Client: The target is an archaeal protein containing a Phage-Barnase-EndoU-ColicinE5/D-RelE like nuclease 2 domain, and its site consists mostly of strands and loops. Its sequence, possibly a single domain, is: MSFIFEIEDKSGRKIHLDKKQWEHIAKEHPEVNKLEYIEETLKNPLKITTYEYDDTIKYYYKYFKERKTTKYLMIIVKYLNGKGFIITAYFVRYIR

The starting binder is a nanobody: EVQLVESGGGVVQPGGSLRLSCAASGFTISDYVMYWYRQAAGIERELIASIWKNGSTDYVDSVKGRFTISRDNSENTMYLQMNSLRAEDTGLYYCARLDFYLDEARGGDPREKLYWGQGTLVTVSS

Here is the predicted structure of the unmutated complex.
């Protein structure tokens, strides 16, 4: 499997984005149009929340002041054996 | 239509083995995070194993070393091999697919949805 990047989050956990998943994000959520948005959010999130029914799924949020309505990037990460994998990313109106 | 059909449940003695199957239709199983959950009588469903698109797996501690999640992409089927079964493993076993989406009808609200099968019953009794 080919990864586009591997990055450590603020806590030192390694998070991966593969080519197939980046192509999915770029196609379905075209406003997430720079990999550096993802990198900035994982390295310095405003908030990290946890999916209620699977504690290995984390939501990383960062505020983007230049945006008009959907001001938060939300990145969804699944952790498996201590490694993180980006499921998707999109801009949202609020932190849940 | 998304469908998940579990099979392979049955009655087995402690220390025994079973292999569960989850036949998926309406989607490609390797495109999603897939799960096995179980539910004993009187308690909530418990996540026990997960498999990511690339085949990476994770387990809760109570089953680690005894259960193995796997899949066969050519058969579009996920499996749970259960070894060294114990009475506390008794329950209804479900496979599940987790979706993430934006609810465009509600202004793009982020949502999650679990698709469940009907379950297959595993009974471990002496």
């Amino acid at each position: 499997m080919s990864f586009i990047f591997e990055i450590e989050d603020k806590s030192g956990r390694k998070i991966h984005l593969d080519k197939k998943q980046w192509e999915h994000i770029a196609k379905e959520h075209p406003e997430v149009n720079k990999l550096e948005y993802i990198e900035e959010t994982l390295k310095n999130p405003l908030k990290i929340t946890t999916y209620e029914y699977d504690d290995t799924i984390k939501y990383y949020y960062k505020y983007f002041k230049e945006r008009k309505t959907t001001k938060y990037l939300m990145i969804i990460v699944k952790y498996l054996n201590g490694k993180g994998f980006i499921i998707t990313a999109y801009f949202v109106r609020y932190i849940r | 239509e998304v469908q998940l059909v579990e099979s392979g449940g049955g009655v087995v003695q402690p220390g025994g083995s079973l292999r569960l199957s989850c036949a998926a239709s309406g989607f490609t199983i390797s495109d999603y995070v897939m799960y096995w959950y179980r539910q004993a009588a009187g308690i909530e469903r418990e996540l026990i194993a997960s498999i990511w698109k690339n085949g990476s797996t994770d387990y809760v501690d109570s089953v680690k070393g005894r259960f193995t999640i796997s899949r066969d992409n050519s058969e579009n089927t996920m499996y749970l091999q259960m070894n060294s079964l114990r009475a506390e493993d008794t329950g209804l076993y479900y496979c599940a697919r987790l979706d993430f989406y934006l609810d465009e009808a509600r202004g793009g609200d982020p949502r999650e949805k679990l698709y469940w099968g009907q379950g297959t019953l595993v009974t471990v009794s002496s």

Consultant: All structures and outcomes here are computed rather than measured, so real binding may differ. Numbering runs sequentially along each chain. The binder's CDR2 loop starts out against target L80 and F85, while CDR3 stretches from target I57 to R96.

Client: The first step pairs binder swaps Y35→D and N54→Q. Is it worth pursuing?

Consultant: No, predicted binding is far worse. In CDR1, Y35 rests against target D54 and hydrogen-bonds to it, while CDR2's N54 grazes target M1 and F85. The variant has no reliable pose. Facing aspartates may repel, but this step cannot separate the swaps.

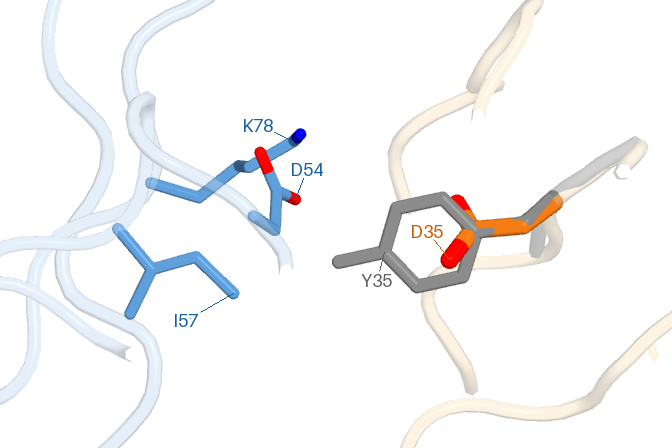
Y35→D overlaid on the earlier pose near target D54, I57 and K78, with the old side chain gray, the new orange and target residues blue. Each close-up shows one of several predicted models, with close polar atoms joined by dashes; the text follows the consensus of the predictions, so the two can differ.

Client: With N54→R alone, is binding stronger or weaker?

Consultant: Much weaker, as modelled. The small amide only brushes target M1 and F85, yet with arginine the binder cannot be placed confidently. A long, charged side chain may not fit this edge.

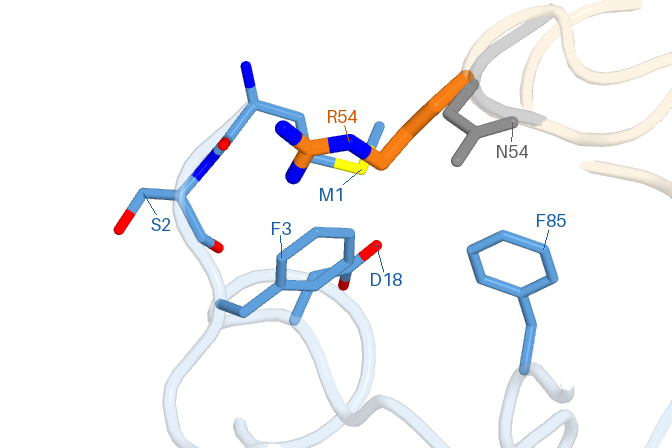
N54→R overlaid on the earlier pose near target M1, D18 and F85.

Client: Does S56→A bind more tightly than the best design so far?

Consultant: Yes, it is predicted to, and A56 carries forward. Both side chains lie against target L80 and F85. Dropping the hydroxyl probably makes this CDR2 position a better match for those nonpolar neighbours.

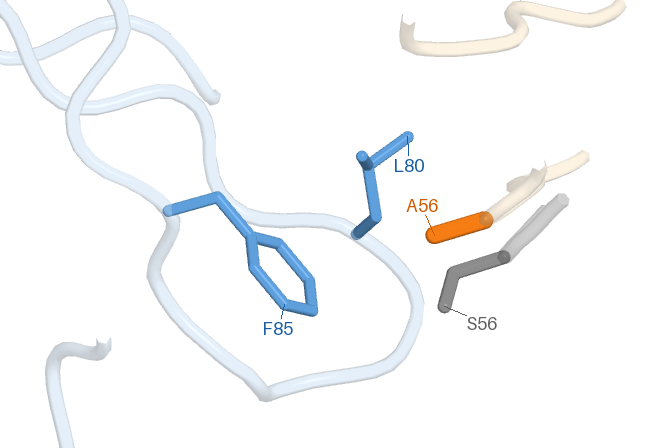
S56→A beside target L80 and F85.

Client: Which direction does binding move when T57→D and G107→Q are added?

Consultant: Upward in the prediction, so both stay. Binder position 57 skims target L80 and N81 either way. In CDR3, G107 hardly reaches target R93, whereas glutamine leans on it and forms a hydrogen bond. Binder V33 also picks up target I87. The glutamine is a plausible cause, but neither swap is tested alone.

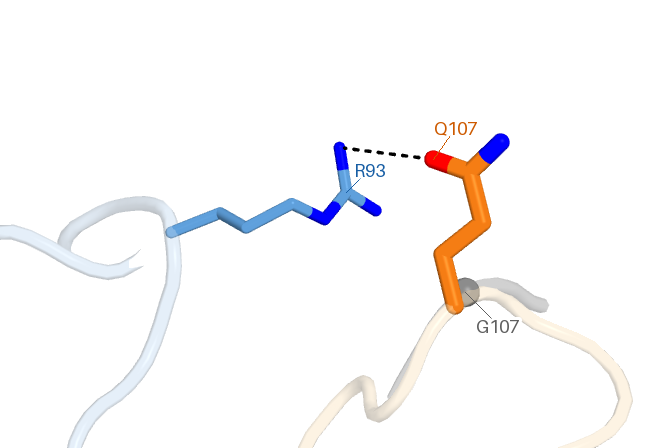
G107→Q beside target R93.

Client: W52→V: good idea or bad idea for binding?

Consultant: Bad idea; expected binding drops sharply. This CDR2 tryptophan spans target Q21, L80, F85 and I87, while valine reaches only K78 and L80. Despite gains elsewhere, binder A56 loses target L80 and binder D109 loses target Y94. Valine seems too small to cover this largely hydrophobic patch.

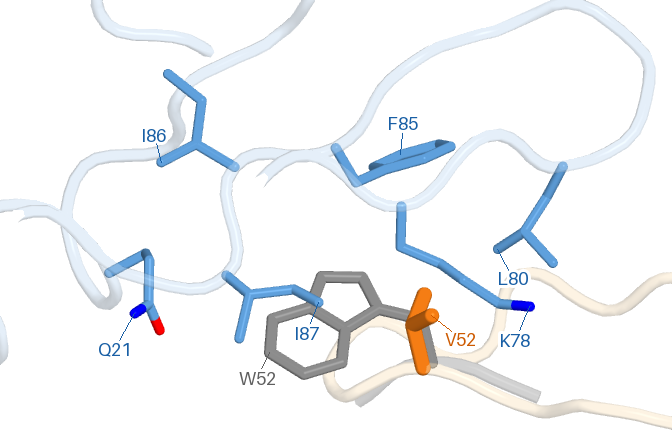
W52→V among target Q21, K78, L80, F85 and I87.

Client: Is binding better after G108→N, or not?

Consultant: Not better; it is predicted to be about the same. Neither residue makes lasting contact with the target, so an amide here apparently adds little. The binder keeps G108.

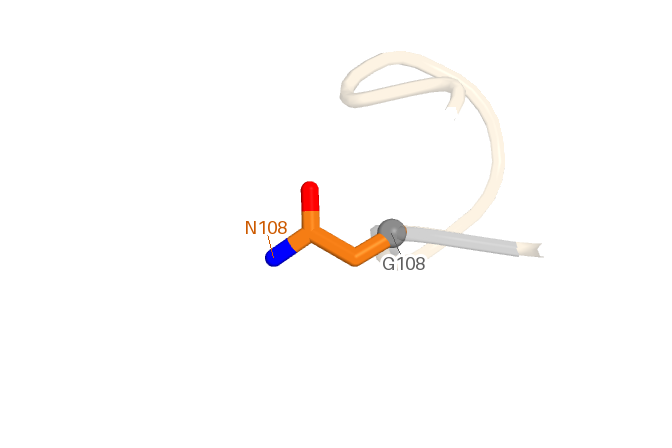
G108→N, with no target residue close enough to draw.

Client: Is D109→P worth pursuing?

Consultant: No, computed binding is much worse. D109 in CDR3 forms a salt bridge with target R93 and a hydrogen bond with target Y94. Proline's side chain can supply neither, and its ring may distort the loop. No dependable pose emerges.

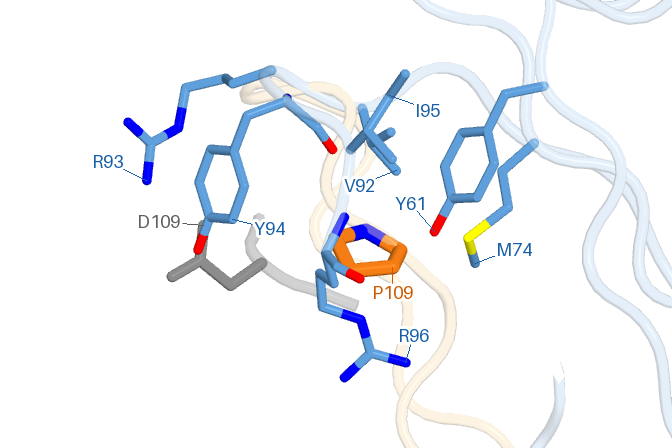
D109→P overlaid on the earlier pose near target R93 and Y94.

Client: Pick the word for Y35→R: stronger or weaker?

Consultant: Weaker, by a wide predicted margin. Tyrosine offers target D54 both a ring surface and a hydrogen bond. Arginine could in principle pair with that acid, yet the variant finds no convincing placement. Shape may matter more here than opposite charge.

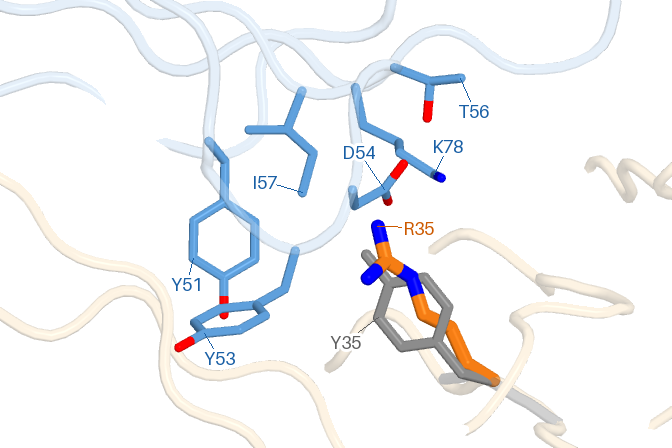
Y35→R overlaid on the earlier pose near target Y53, D54 and K78.

Client: Does N54→L bind more tightly than the best design so far?

Consultant: No, far less tightly in the model. Binder N54 now sits against target F85, which might seem to suit leucine, but the variant's pose is uncertain. The contacts don't explain this; asparagine may support a turn in CDR2.

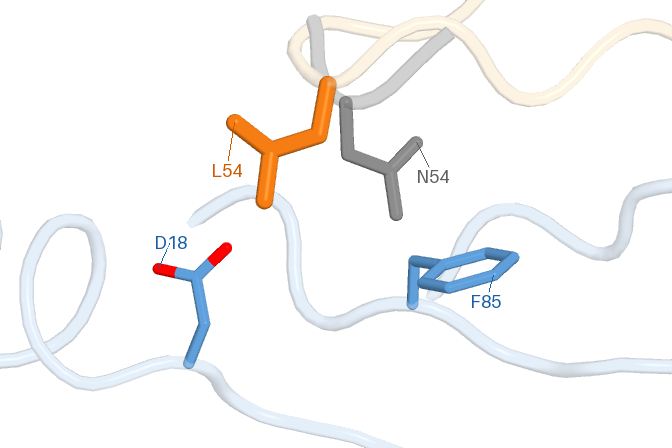
N54→L overlaid on the earlier pose near target D18 and F85.

Client: Which way does binding go with D58→M?

Consultant: Steeply downward, by prediction. D58 in CDR2 touches target L80 and N81 and hydrogen-bonds to the N81 backbone. Methionine yields no trustworthy pose, suggesting that extra hydrophobic surface cannot replace that polar link.

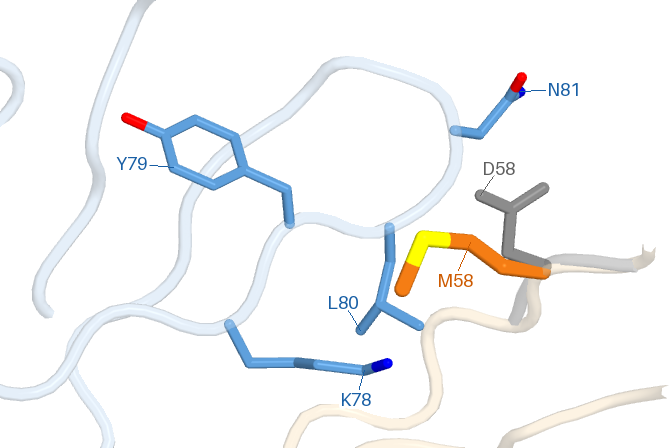
D58→M overlaid on the earlier pose near target L80 and N81.

Client: F100→K with R111→H: good idea or bad?

Consultant: Bad idea; modelled affinity falls a long way. Binder F100 nestles among target I57, Y59, I76 and I87, while binder R111 grazes target Y90 and R96. Neither replacement holds a steady contact. The pose shifts, and binder V33, W52 and N54 each lose contact with a target neighbour. Putting charge into a hydrophobic patch is the likelier cause, though the swaps come together.

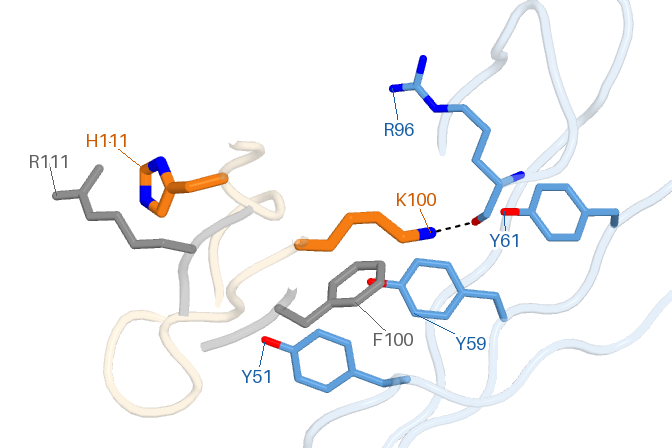
F100→K and R111→H near target Y51, Y59, Y61 and R96, with the old binder overlaid on the new pose.

Client: Is binding any better after E112→D?

Consultant: No, it is expected to be far worse. E112 in CDR3 lies against target Y51, hydrogen-bonds to target Y59 and forms a salt bridge with target R96. Aspartate keeps the charge but gives no reliable pose. Being one carbon shorter, it may not reach those partners.

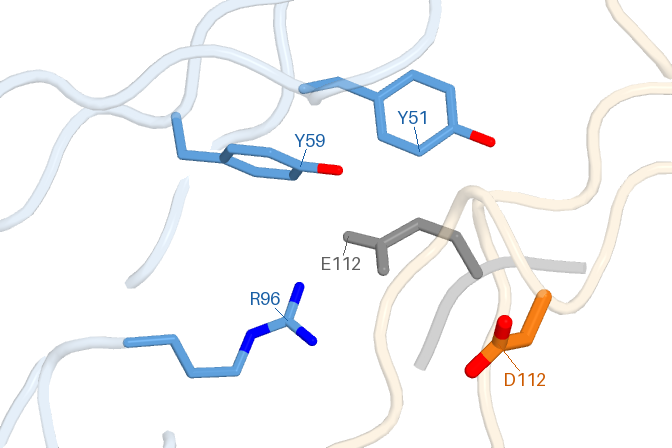
E112→D overlaid on the earlier pose near target Y51, Y59 and R96.

Client: Is W52→Q worth taking further?

Consultant: No, predicted binding is much poorer. Tryptophan covers target Q21, L80, F85 and I87, whereas glutamine leaves the binder's placement unresolved. Together with the valine result, this points to a need for a broad nonpolar face.

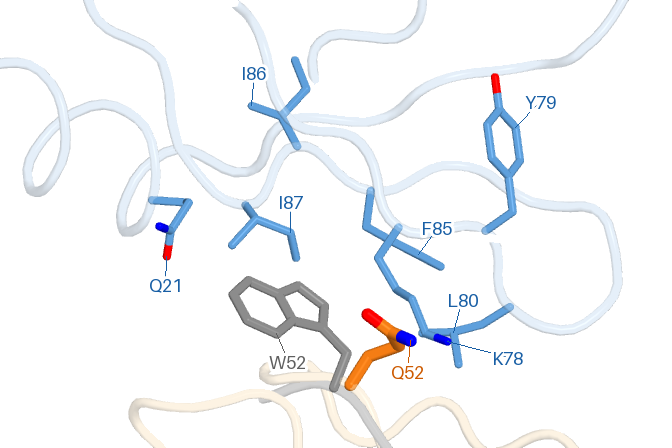
W52→Q overlaid on the earlier pose near target Q21, L80, F85 and I87.

Client: Stronger or weaker with P110→S?

Consultant: Far weaker, as computed. Binder P110 fits against target M74, V92 and R96, and its backbone hydrogen-bonds to R96. Serine touches only target M74 and Y90, and binder D109 loses its salt bridge and hydrogen bond. Proline probably both fills this spot and holds its neighbour in position.

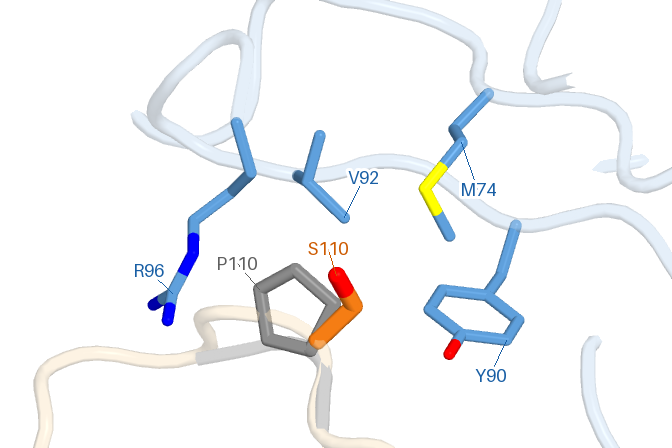
P110→S among target M74, Y90, V92 and R96.

Client: Does V33→L bind more tightly than the best design so far?

Consultant: Yes, more tightly by prediction, and L33 is kept. Valine in CDR1 meets target K78 and I87; leucine retains only K78, and binder N54 loses its contact with target F85. Leucine may fit better along the lysine's nonpolar stem, but the contacts don't account for the gain.

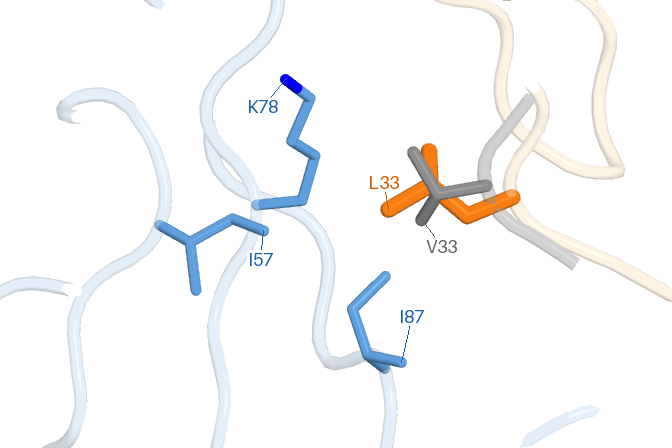
V33→L near target I57, K78 and I87.

Client: Where does binding move with L33→F plus F100→W?

Consultant: Sharply downward in the model. Binder F33 adds target L80 and I87 to K78, while binder W100 keeps the target isoleucines and hydrogen-bonds to target Y59. However, binder S50 loses its hydrogen bond to target K78, and binder D109 its polar links to target R93 and Y94. One or both larger rings may nudge the binder out of alignment, so local gains can mislead.

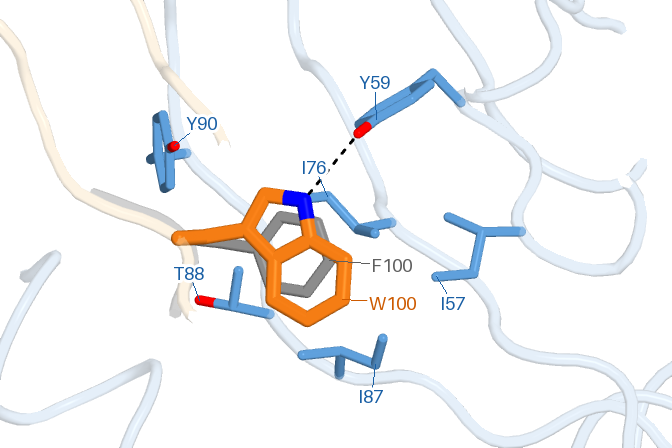
F100→W among target I57, Y59, I76 and I87.

Client: K53→S with F100→I: good idea or bad for binding?

Consultant: Bad idea; predicted binding drops heavily. Binder K53 hydrogen-bonds to target Q21, whereas serine merely brushes target K20 and Q21. Of the target patch under F100, isoleucine retains only I76. Binder Y37 gains a hydrogen bond to the target Y53 backbone, but binder D109 again loses its polar links. Both swaps reduce reach, and either could be responsible.

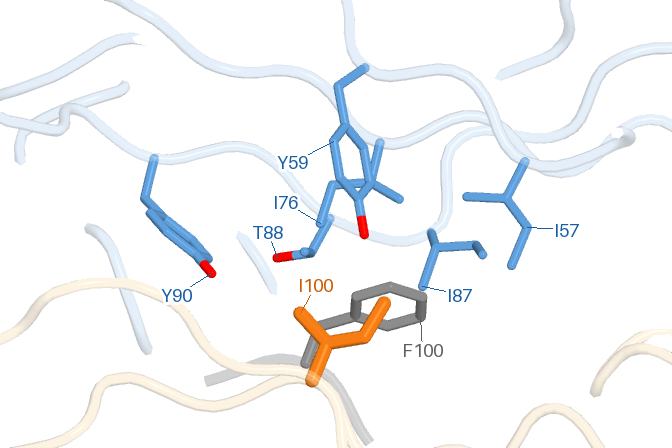
F100→I among target I57, Y59, I76 and I87.

Client: Which design comes out best overall?

Consultant: The one carrying V33→L, S56→A, T57→D and G107→Q. It is predicted to bind far better than the start, with a confidently modelled interface. Its sequence is: EVQLVESGGGVVQPGGSLRLSCAASGFTISDYLMYWYRQAAGIERELIASIWKNGADDYVDSVKGRFTISRDNSENTMYLQMNSLRAEDTGLYYCARLDFYLDEARQGDPREKLYWGQGTLVTVSS

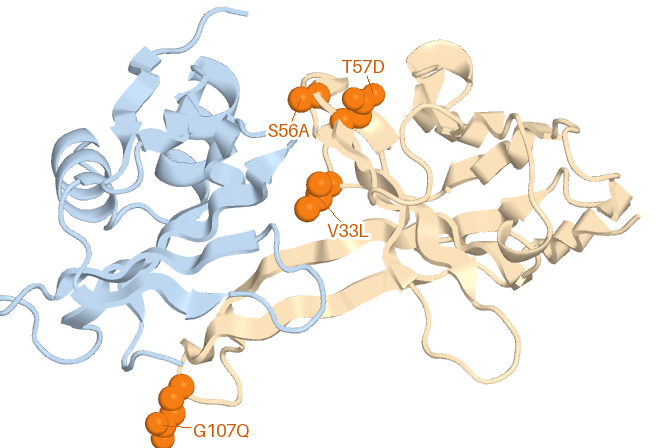
The final complex, with the target pale blue, the binder pale orange and side chains that differ from the start as orange spheres.

Client: So what does this target want from a binder?

Consultant: The predictions favor aromatic cover for its hydrophobic patches: binder W52 over target L80, F85 and I87, and binder F100 among target I57, Y59, I76 and I87, although F100 is only ever changed alongside another residue. Nearby, they prefer a small nonpolar alanine at binder position 56 and leucine at 33.

Around those patches, they favor precisely placed polar groups: binder Y35 for target D54, binder D58 for the target N81 backbone, and binder D109 and E112 for target R93 and R96, with the binder's rigid P110 between them. Binder Q107 adds a link to target R93, though its benefit is seen only together with D57.

They argue against shrinking W52, shortening E112, removing the acids at binder positions 58 and 109, charging position 35, or replacing N54 with arginine or leucine. Enlarging positions 33 and 100 together is also disfavored, as the new contacts come with the loss of polar links elsewhere.